# Side-chain changes in a minibinder against an Arthrobacter 2'-5' RNA ligase family protein

The starting design was an 82-residue minibinder that sat with its first and third helices and both terminal loops against the target, a 2'-5' RNA ligase family protein from Arthrobacter. All structures and binding outcomes here were computed, not measured.

Target sequence: MDAFVVVVFVRPVDPGLVFESSRWPLHITLARFDSAEPLEQFAGRIGPAVESGLGYTVTVGEDDFFGRNGRVHVSLVEPDDRLQGLHERLLDALGPAIHLLSPHHTRSRFRPHISHTVGRLDPGDEVAVRQVSLVDMRPGGDHRFRKVLAVWPQAG

Starting binder: NEKYNAKDYSIEELRSALEAQLHALKEYNEEHPGSKTAKRLIKIFTDLLSMTDEEIYAKFDKLFDLFDEVYTVVFGESIYAV

Predicted starting complex, target first:
């Protein structure tokens, strides 16, 4: 079973980008899942679900600390019905065959945030929701790296 | 301080997550056979999957910390960092 994540990168990326797990470009995670379904099948459902839900900005809010003992420092993204809808349509399109490795922050529990990785944004900064990216969490079976497999830009 | 409500999660959702964790751990353990942490977590998740629905819900408060521990072992980072 292969591991994937679907994200909005703060700075748009191209398919084929490879980066180290410790050096994620800043991003908002929309869904993290495992699947035994062939990539072409579930990826073919992502584009139609997301392309019409782009073309706006969301606002970086307050800091928060996630995880056991608050060990992960994040910037929260202010609630936005368009981003919530994007998240839910994505999960609907992925369908019942996926495995959510963690059910945290899904559907009504969605808590969009930007983990402080290679830097951070400040409260009040804006993030353009202009493309969605599919990322392989173990390209070539190697969990030290991540690879952008596909990108869906704003329609038209 | 994040709170999770057991009523927001179906048993099917929780079992699917438990199975996904166990599969990821087994793959990791095959690649890293010296990992004592992976073997301990495989046992924990195998035991959790053998429990009744009611027993799983009784352990609900611990599940999300375990999911984050597995994620950190398998992917080298907290799930909250993704």
């Amino acid at each position: 079973m292969d591991a994937f994540v679907v994200v909005v990168f703060v700075r748009p990326v191209d398919p084929g980008l490879v980066f180290e797990s410790s050096r994620w470009p800043l991003h908002i995670t929309l869904a993290r899942f495992d699947s035994a379904e062939p990539l072409e099948q579930f990826a073919g459902r992502i584009g139609p679900a997301v392309e019409s839900g782009l073309g706006y900005t969301v606002t970086v809010g307050e800091d928060d600390f996630f995880g056991r003992n608050g060990r992960v420092h994040v910037s929260l993204v202010e609630p936005d019905d368009r981003l919530q809808g994007l998240h839910e349509r994505l999960l609907d399109a992925l369908g019942p065959a996926i495995h959510l490795l963690s059910p945290h922050h899904t559907r009504s529990r969605f808590r969009p945030h930007i983990s402080h990785t290679v830097g951070r944004l400040d409260p009040g900064d804006e993030v353009a929701v202009r493309q969605v990216s599919l990322v392989d969490m173990r390209p070539g079976g190697d969990h030290r790296f991540r690879k952008v497999l596909a990108v869906w830009p704003q329609a038209g | 301080n994040e709170k999770y409500n057991a009523k927001d999660y179906s048993i099917e959702e929780l079992r699917s997550a438990l199975e996904a964790q166990l599969h990821a751990l087994k793959e990791y353990n095959e690649e890293h056979p010296g990992s004592k942490t992976a073997k301990r977590l495989i046992k924990i998740f195998t035991d959790l999957l053998s429990m009744t629905d009611e027993e799983i819900y009784a352990k609900f408060d611990k599940l999300f910390d375990l999911f984050d521990e597995v994620y950190t072992v398998v992917f080298g980072e907290s799930i909250y960092a993704v």

The two helices met the target loop spanning Leu101 to His105. The binder's N-terminal loop reached target Arg109 and Arg111, while its C-terminal tail lay against the target's strands. Each candidate carried one binder mutation made on the template, meaning the best design so far, and only improvements were carried forward.

## 1. p.Tyr80Glu

Relative to the template, p.Tyr80Glu gave a poorer predicted binder. This tail tyrosine had rested against target Phe66, Gly67, Val72, His104 and His105, with a backbone hydrogen bond to Ser115. Glutamate could not be placed reliably, and a carboxylate was probably a poor substitute for a ring in these largely nonpolar surroundings.

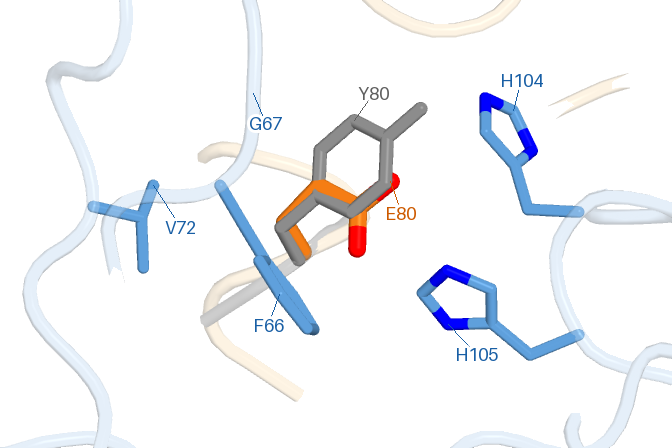
p.Tyr80Glu, with the old side chain gray, the new one orange, and target Phe66, Gly67, Val72, His104 and His105 blue. Only one of the repeated predictions is pictured each time, with dashes for its possible hydrogen bonds; the text goes by what most predictions agree on, which may be fewer bonds.

## 2. p.Phe64Ser

When the binder took on p.Phe64Ser, its modelled engagement was preserved. The helix 3 phenylalanine had touched target Pro103 and His104, whereas serine kept only His104. Binder Tyr9 gained hydrogen bonds to the backbone of both, and binder Phe60 reached His104, which may have compensated.

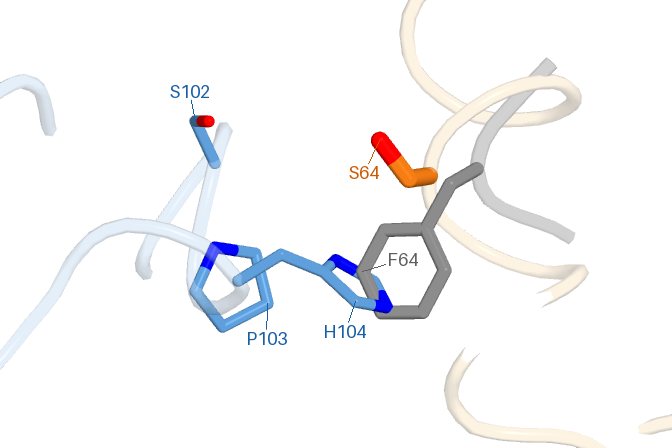
p.Phe64Ser beside target Ser102, Pro103 and His104.

## 3. p.Tyr71Ala

The mutation p.Tyr71Ala seemed to leave predicted affinity intact. From helix 3, tyrosine had hydrogen-bonded to target Arg32 and leaned on both Arg32 and Leu101. Alanine only grazed Arg32, suggesting that the ring was dispensable, although new contacts between binder Tyr9 and target His104 may have offset its loss.

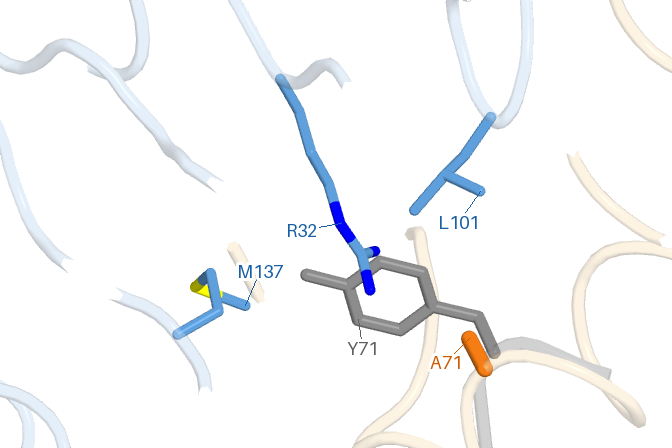
p.Tyr71Ala with target Arg32, Leu101 and Met137.

## 4. p.Asp65Glu

The p.Asp65Glu candidate was predicted to bind about as strongly as the template. This helix 3 aspartate had only brushed target Arg68, and the longer glutamate found no lasting partner.

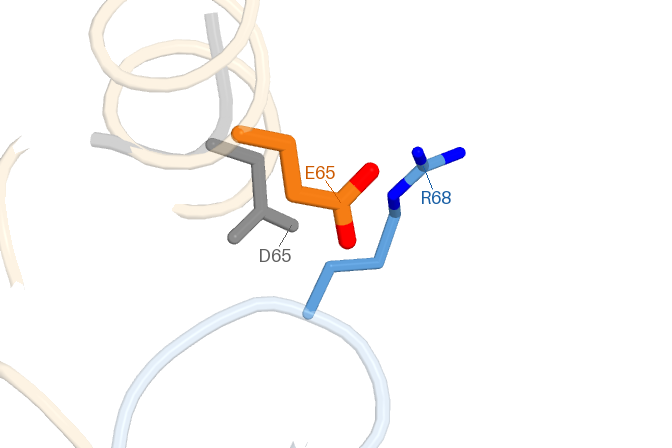
p.Asp65Glu near target Arg68.

## 5. p.Asp68Glu

With p.Asp68Glu, the modelled complex held as before. Both acids formed a salt bridge from helix 3 to target Arg71. Glutamate also reached target Gly67 and hydrogen-bonded to the Arg68 backbone, but these additions brought no evident benefit, perhaps because a longer side chain costs more to immobilize.

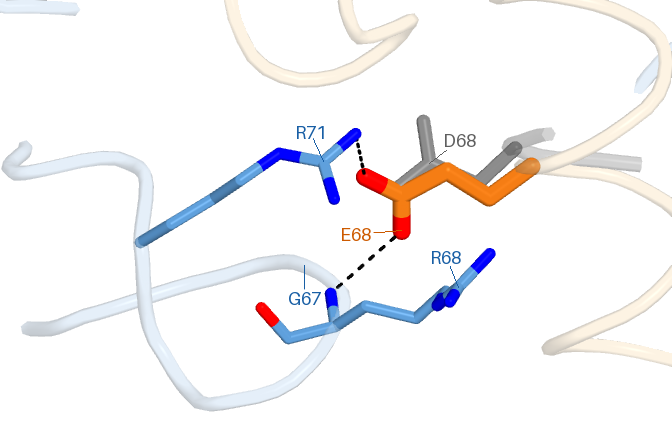
p.Asp68Glu with target Gly67, Arg68 and Arg71.

## 6. p.Glu13Leu

Compared with the template, p.Glu13Leu made an equivalent binder in the predictions. Helix 1 gave up a salt bridge to target Arg109 and gained nonpolar contact with target Pro103, apparently an even trade.

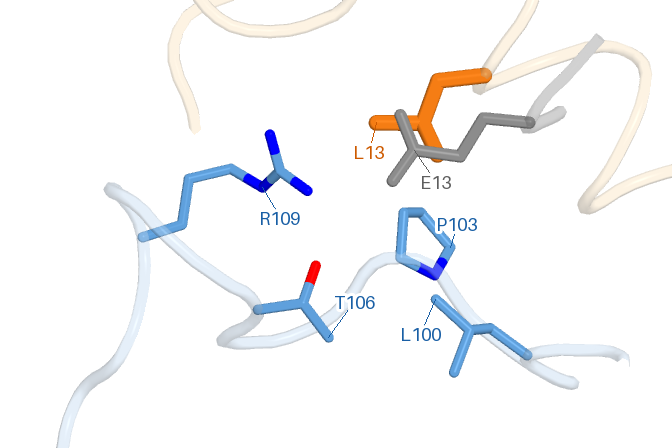
p.Glu13Leu among target Leu100, Pro103, Thr106 and Arg109.

## 7. p.Asp65Pro

Once the binder carried p.Asp65Pro, its predicted engagement was about unchanged. The marginal contact with target Arg68 went unreplaced, as it had with glutamate. Proline usually destabilizes a helix, so this tie should not be read as assurance about folding.

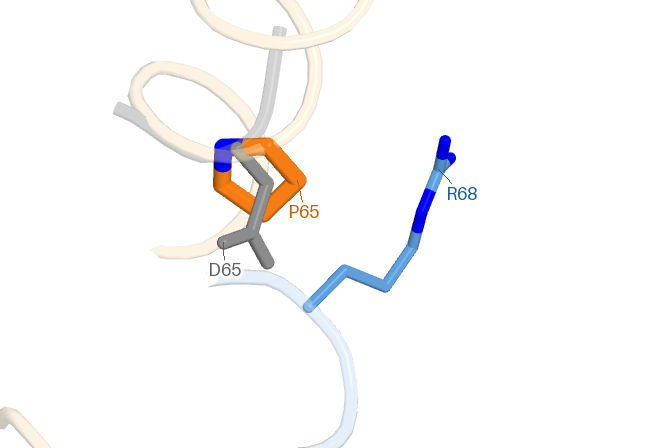
p.Asp65Pro near target Arg68.

## 8. p.His23Arg

The mutation p.His23Arg appeared to enhance predicted affinity, and this candidate became the template. On helix 1, histidine had scarcely reached target Met1. Arginine lay against target Met1 and His99 and hydrogen-bonded to the latter, so its greater reach probably helped.

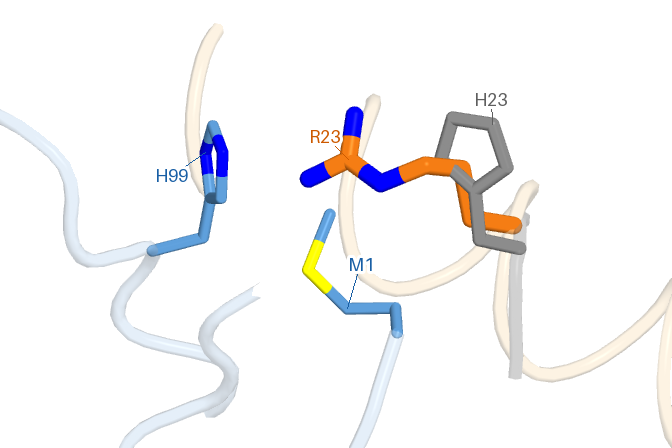
p.His23Arg beside target Met1 and His99.

## 9. p.Ile79Asn

The p.Ile79Asn candidate was computed to bind more weakly than the template. Isoleucine in the tail had nestled against target Ser102 and His104. Asparagine instead made a hydrogen bond to Ser102 and a backbone hydrogen bond to target Arg32. Polar groups must shed water to pair at an interface, and these bonds may not have repaid that cost and the lost packing.

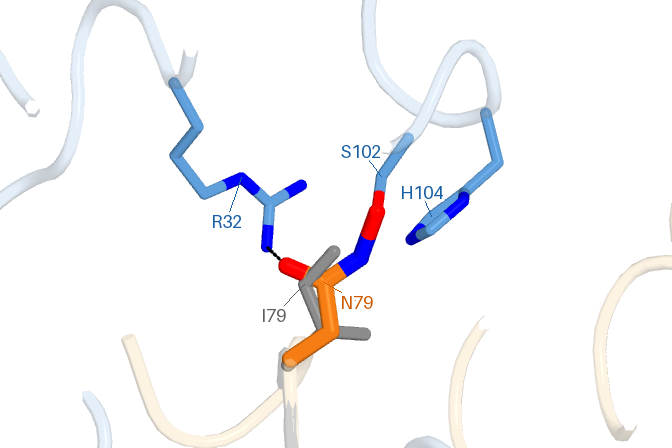
p.Ile79Asn with target Arg32, Ser102 and His104.

## 10. p.Asp8His

Owing to p.Asp8His, the modelled complex weakened. At this loop position, both residues touched target Arg109 and made a backbone hydrogen bond to it, so the direct contacts did not explain the result. Removing a negative charge near arginine may have mattered. Elsewhere, binder Glu2 and Val82 lost their packing against target Arg111 and Trp24, respectively.

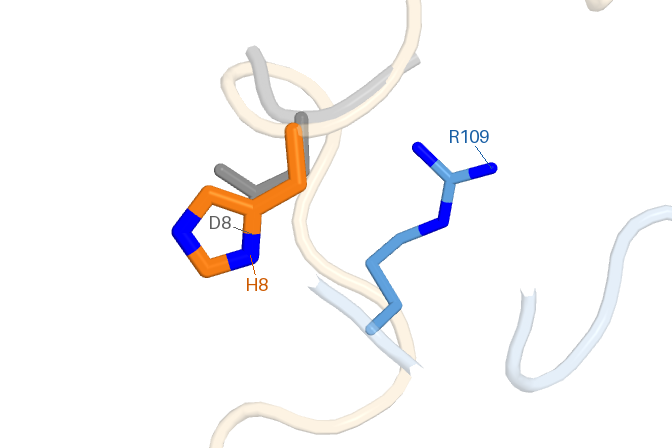
p.Asp8His beside target Arg109.

## 11. p.Ser16Asp

Relative to the template, p.Ser16Asp yielded a comparable predicted binder. Neither residue made sustained contact with the target from this spot on helix 1, which presumably left the added charge little to act on.

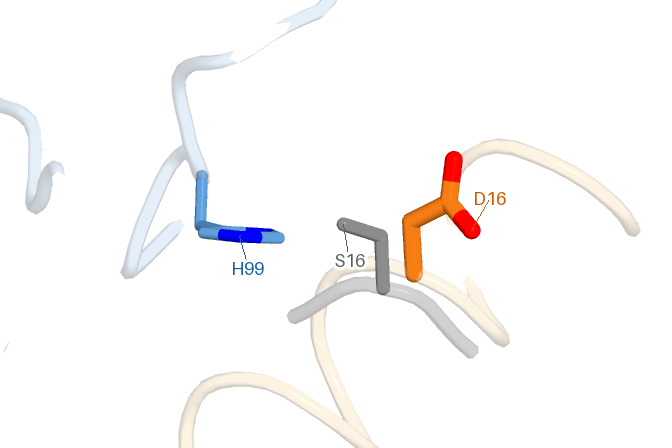
p.Ser16Asp with target His99.

## 12. p.Glu2Lys

When the binder took on p.Glu2Lys, its computed engagement was maintained. In the N-terminal loop, glutamate had made a hydrogen bond to target His105 and a salt bridge to Arg111, but also sat near the like-charged target Asp64. Lysine kept none of these contacts. Neighboring binder Lys3 paired with Asp64 while approaching Arg111, so attractions and repulsions may have roughly balanced again.

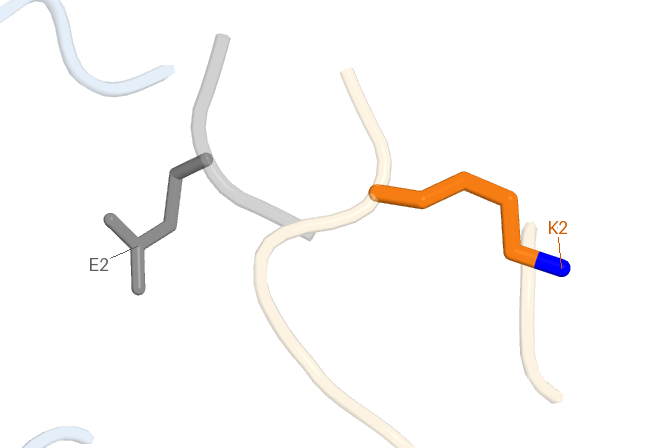
p.Glu2Lys, with the old binder overlaid on the new pose and no target residue near enough to draw.

## 13. p.Phe67Tyr

The mutation p.Phe67Tyr seemed to raise predicted affinity, and it joined Arg23 in the template. The helix 3 phenylalanine had rested on target Pro103, and tyrosine covered Ser102 as well. No hydrogen bond appeared for the hydroxyl, so the gain may have come from a broader fit to the loop, despite some packing lost elsewhere, including that of binder Ala17 against Pro103.

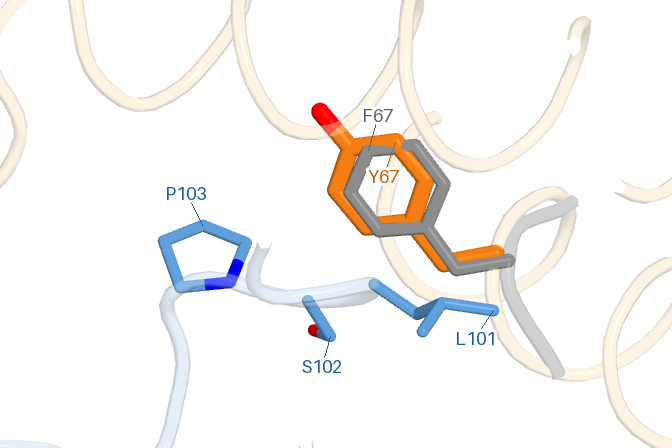
p.Phe67Tyr against target Leu101, Ser102 and Pro103.

## 14. p.Ala17Glu

The p.Ala17Glu candidate was predicted to bind far more weakly than the template. Alanine on helix 1 had skimmed the target loop from Leu100 to Pro103. Glutamate pressed against target Ser102 and hydrogen-bonded to its backbone, but binder Tyr9 lost its packing with Pro103 and binder Gln21 with Leu101, while the N-terminal contacts rearranged. A larger, charged residue probably did not fit where helix and loop ran so close.

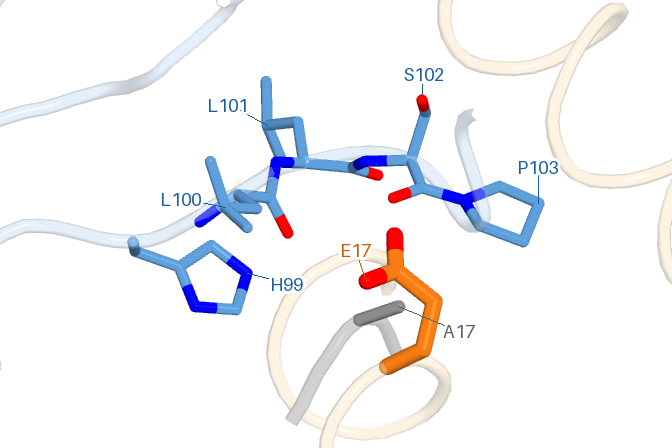
p.Ala17Glu alongside target residues His99 to Pro103.

## 15. p.Tyr71Trp

With p.Tyr71Trp, the complex kept about the same modelled strength. In this template, tyrosine leaned only on target Leu101, and tryptophan added Arg32 and Met137. Contacts elsewhere shifted both ways: binder Arg23 gained a salt bridge to target Asp34, for example, while binder Tyr67 left target Ser102. Together with the alanine result, this suggested that size mattered little here.

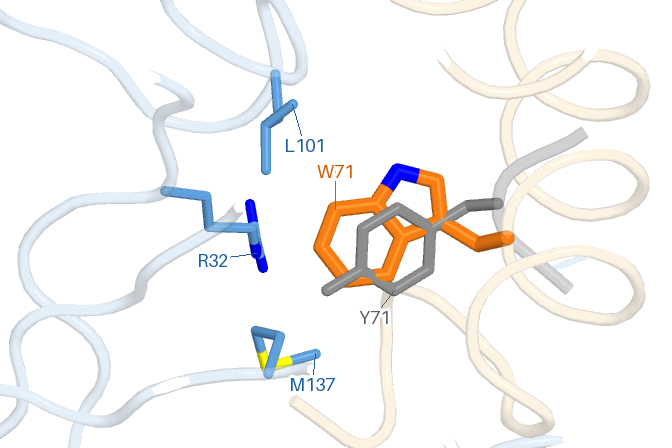
p.Tyr71Trp with target Arg32, Leu101 and Met137.

## 16. p.Gln21Asn

Against the template, p.Gln21Asn made a far better predicted binder, and it was kept. The shorter amide on helix 1 retained the hydrogen bond to the backbone of target Leu101 but no longer packed against that residue. Binder Glu13 gained contact with target Pro103 and binder Tyr71 with target Met137, while binder Arg23 lost its packing with target His99. A shorter link may have let the helices seat better, though the contacts did not explain so large a gain.

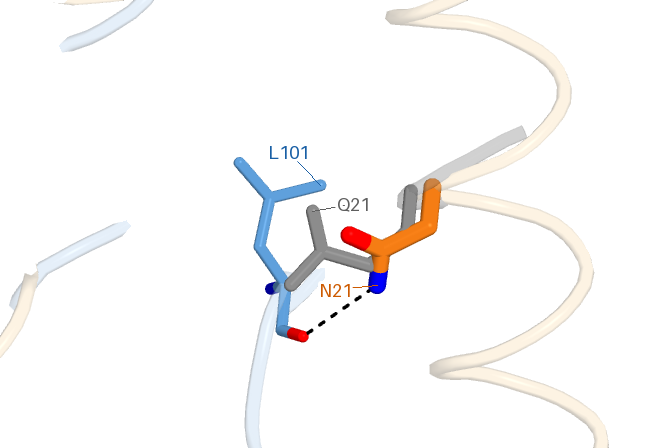
p.Gln21Asn beside target Leu101.

## The resulting design and what the target wants

The best design combined p.Gln21Asn, p.His23Arg and p.Phe67Tyr. It was predicted to bind far better than the start, with a confidently modelled interface.

Final binder: NEKYNAKDYSIEELRSALEANLRALKEYNEEHPGSKTAKRLIKIFTDLLSMTDEEIYAKFDKLFDLYDEVYTVVFGESIYAV

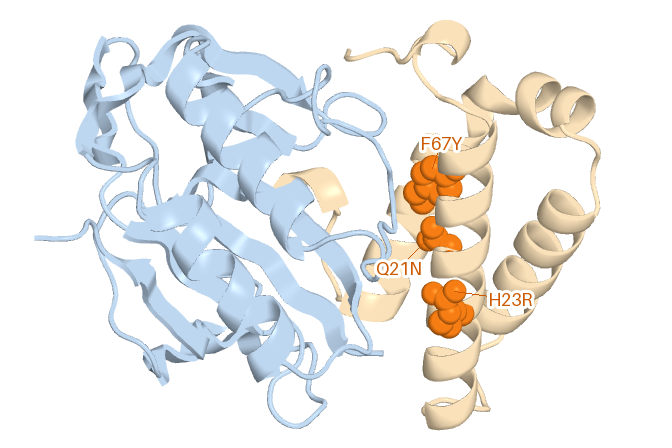
The whole final complex, with the target pale blue, the binder pale orange and the side chains that differ from the start as orange spheres.

The predictions favored a close fit around the target's Leu101 to His105 loop. On the binder, that meant the short amide of Asn21 bonding to the loop's backbone, Tyr67 covering target Ser102 and Pro103, and the small Ala17 at the close approach, with the long Arg23 reaching target Met1. They also favored aromatic Tyr80 and hydrophobic Ile79 in the tail, and Asp8 beside target Arg109. Binder Phe75, Glu77 and Val82 supplied further packing and polar contacts but were never varied.

Binder positions 2, 13, 16, 64, 65, 68 and 71 tolerated the replacements tried, without predicted gain. The changes to avoid, according to the models, were glutamate in place of Tyr80, asparagine in place of Ile79, histidine in place of Asp8 and, above all, glutamate in place of Ala17.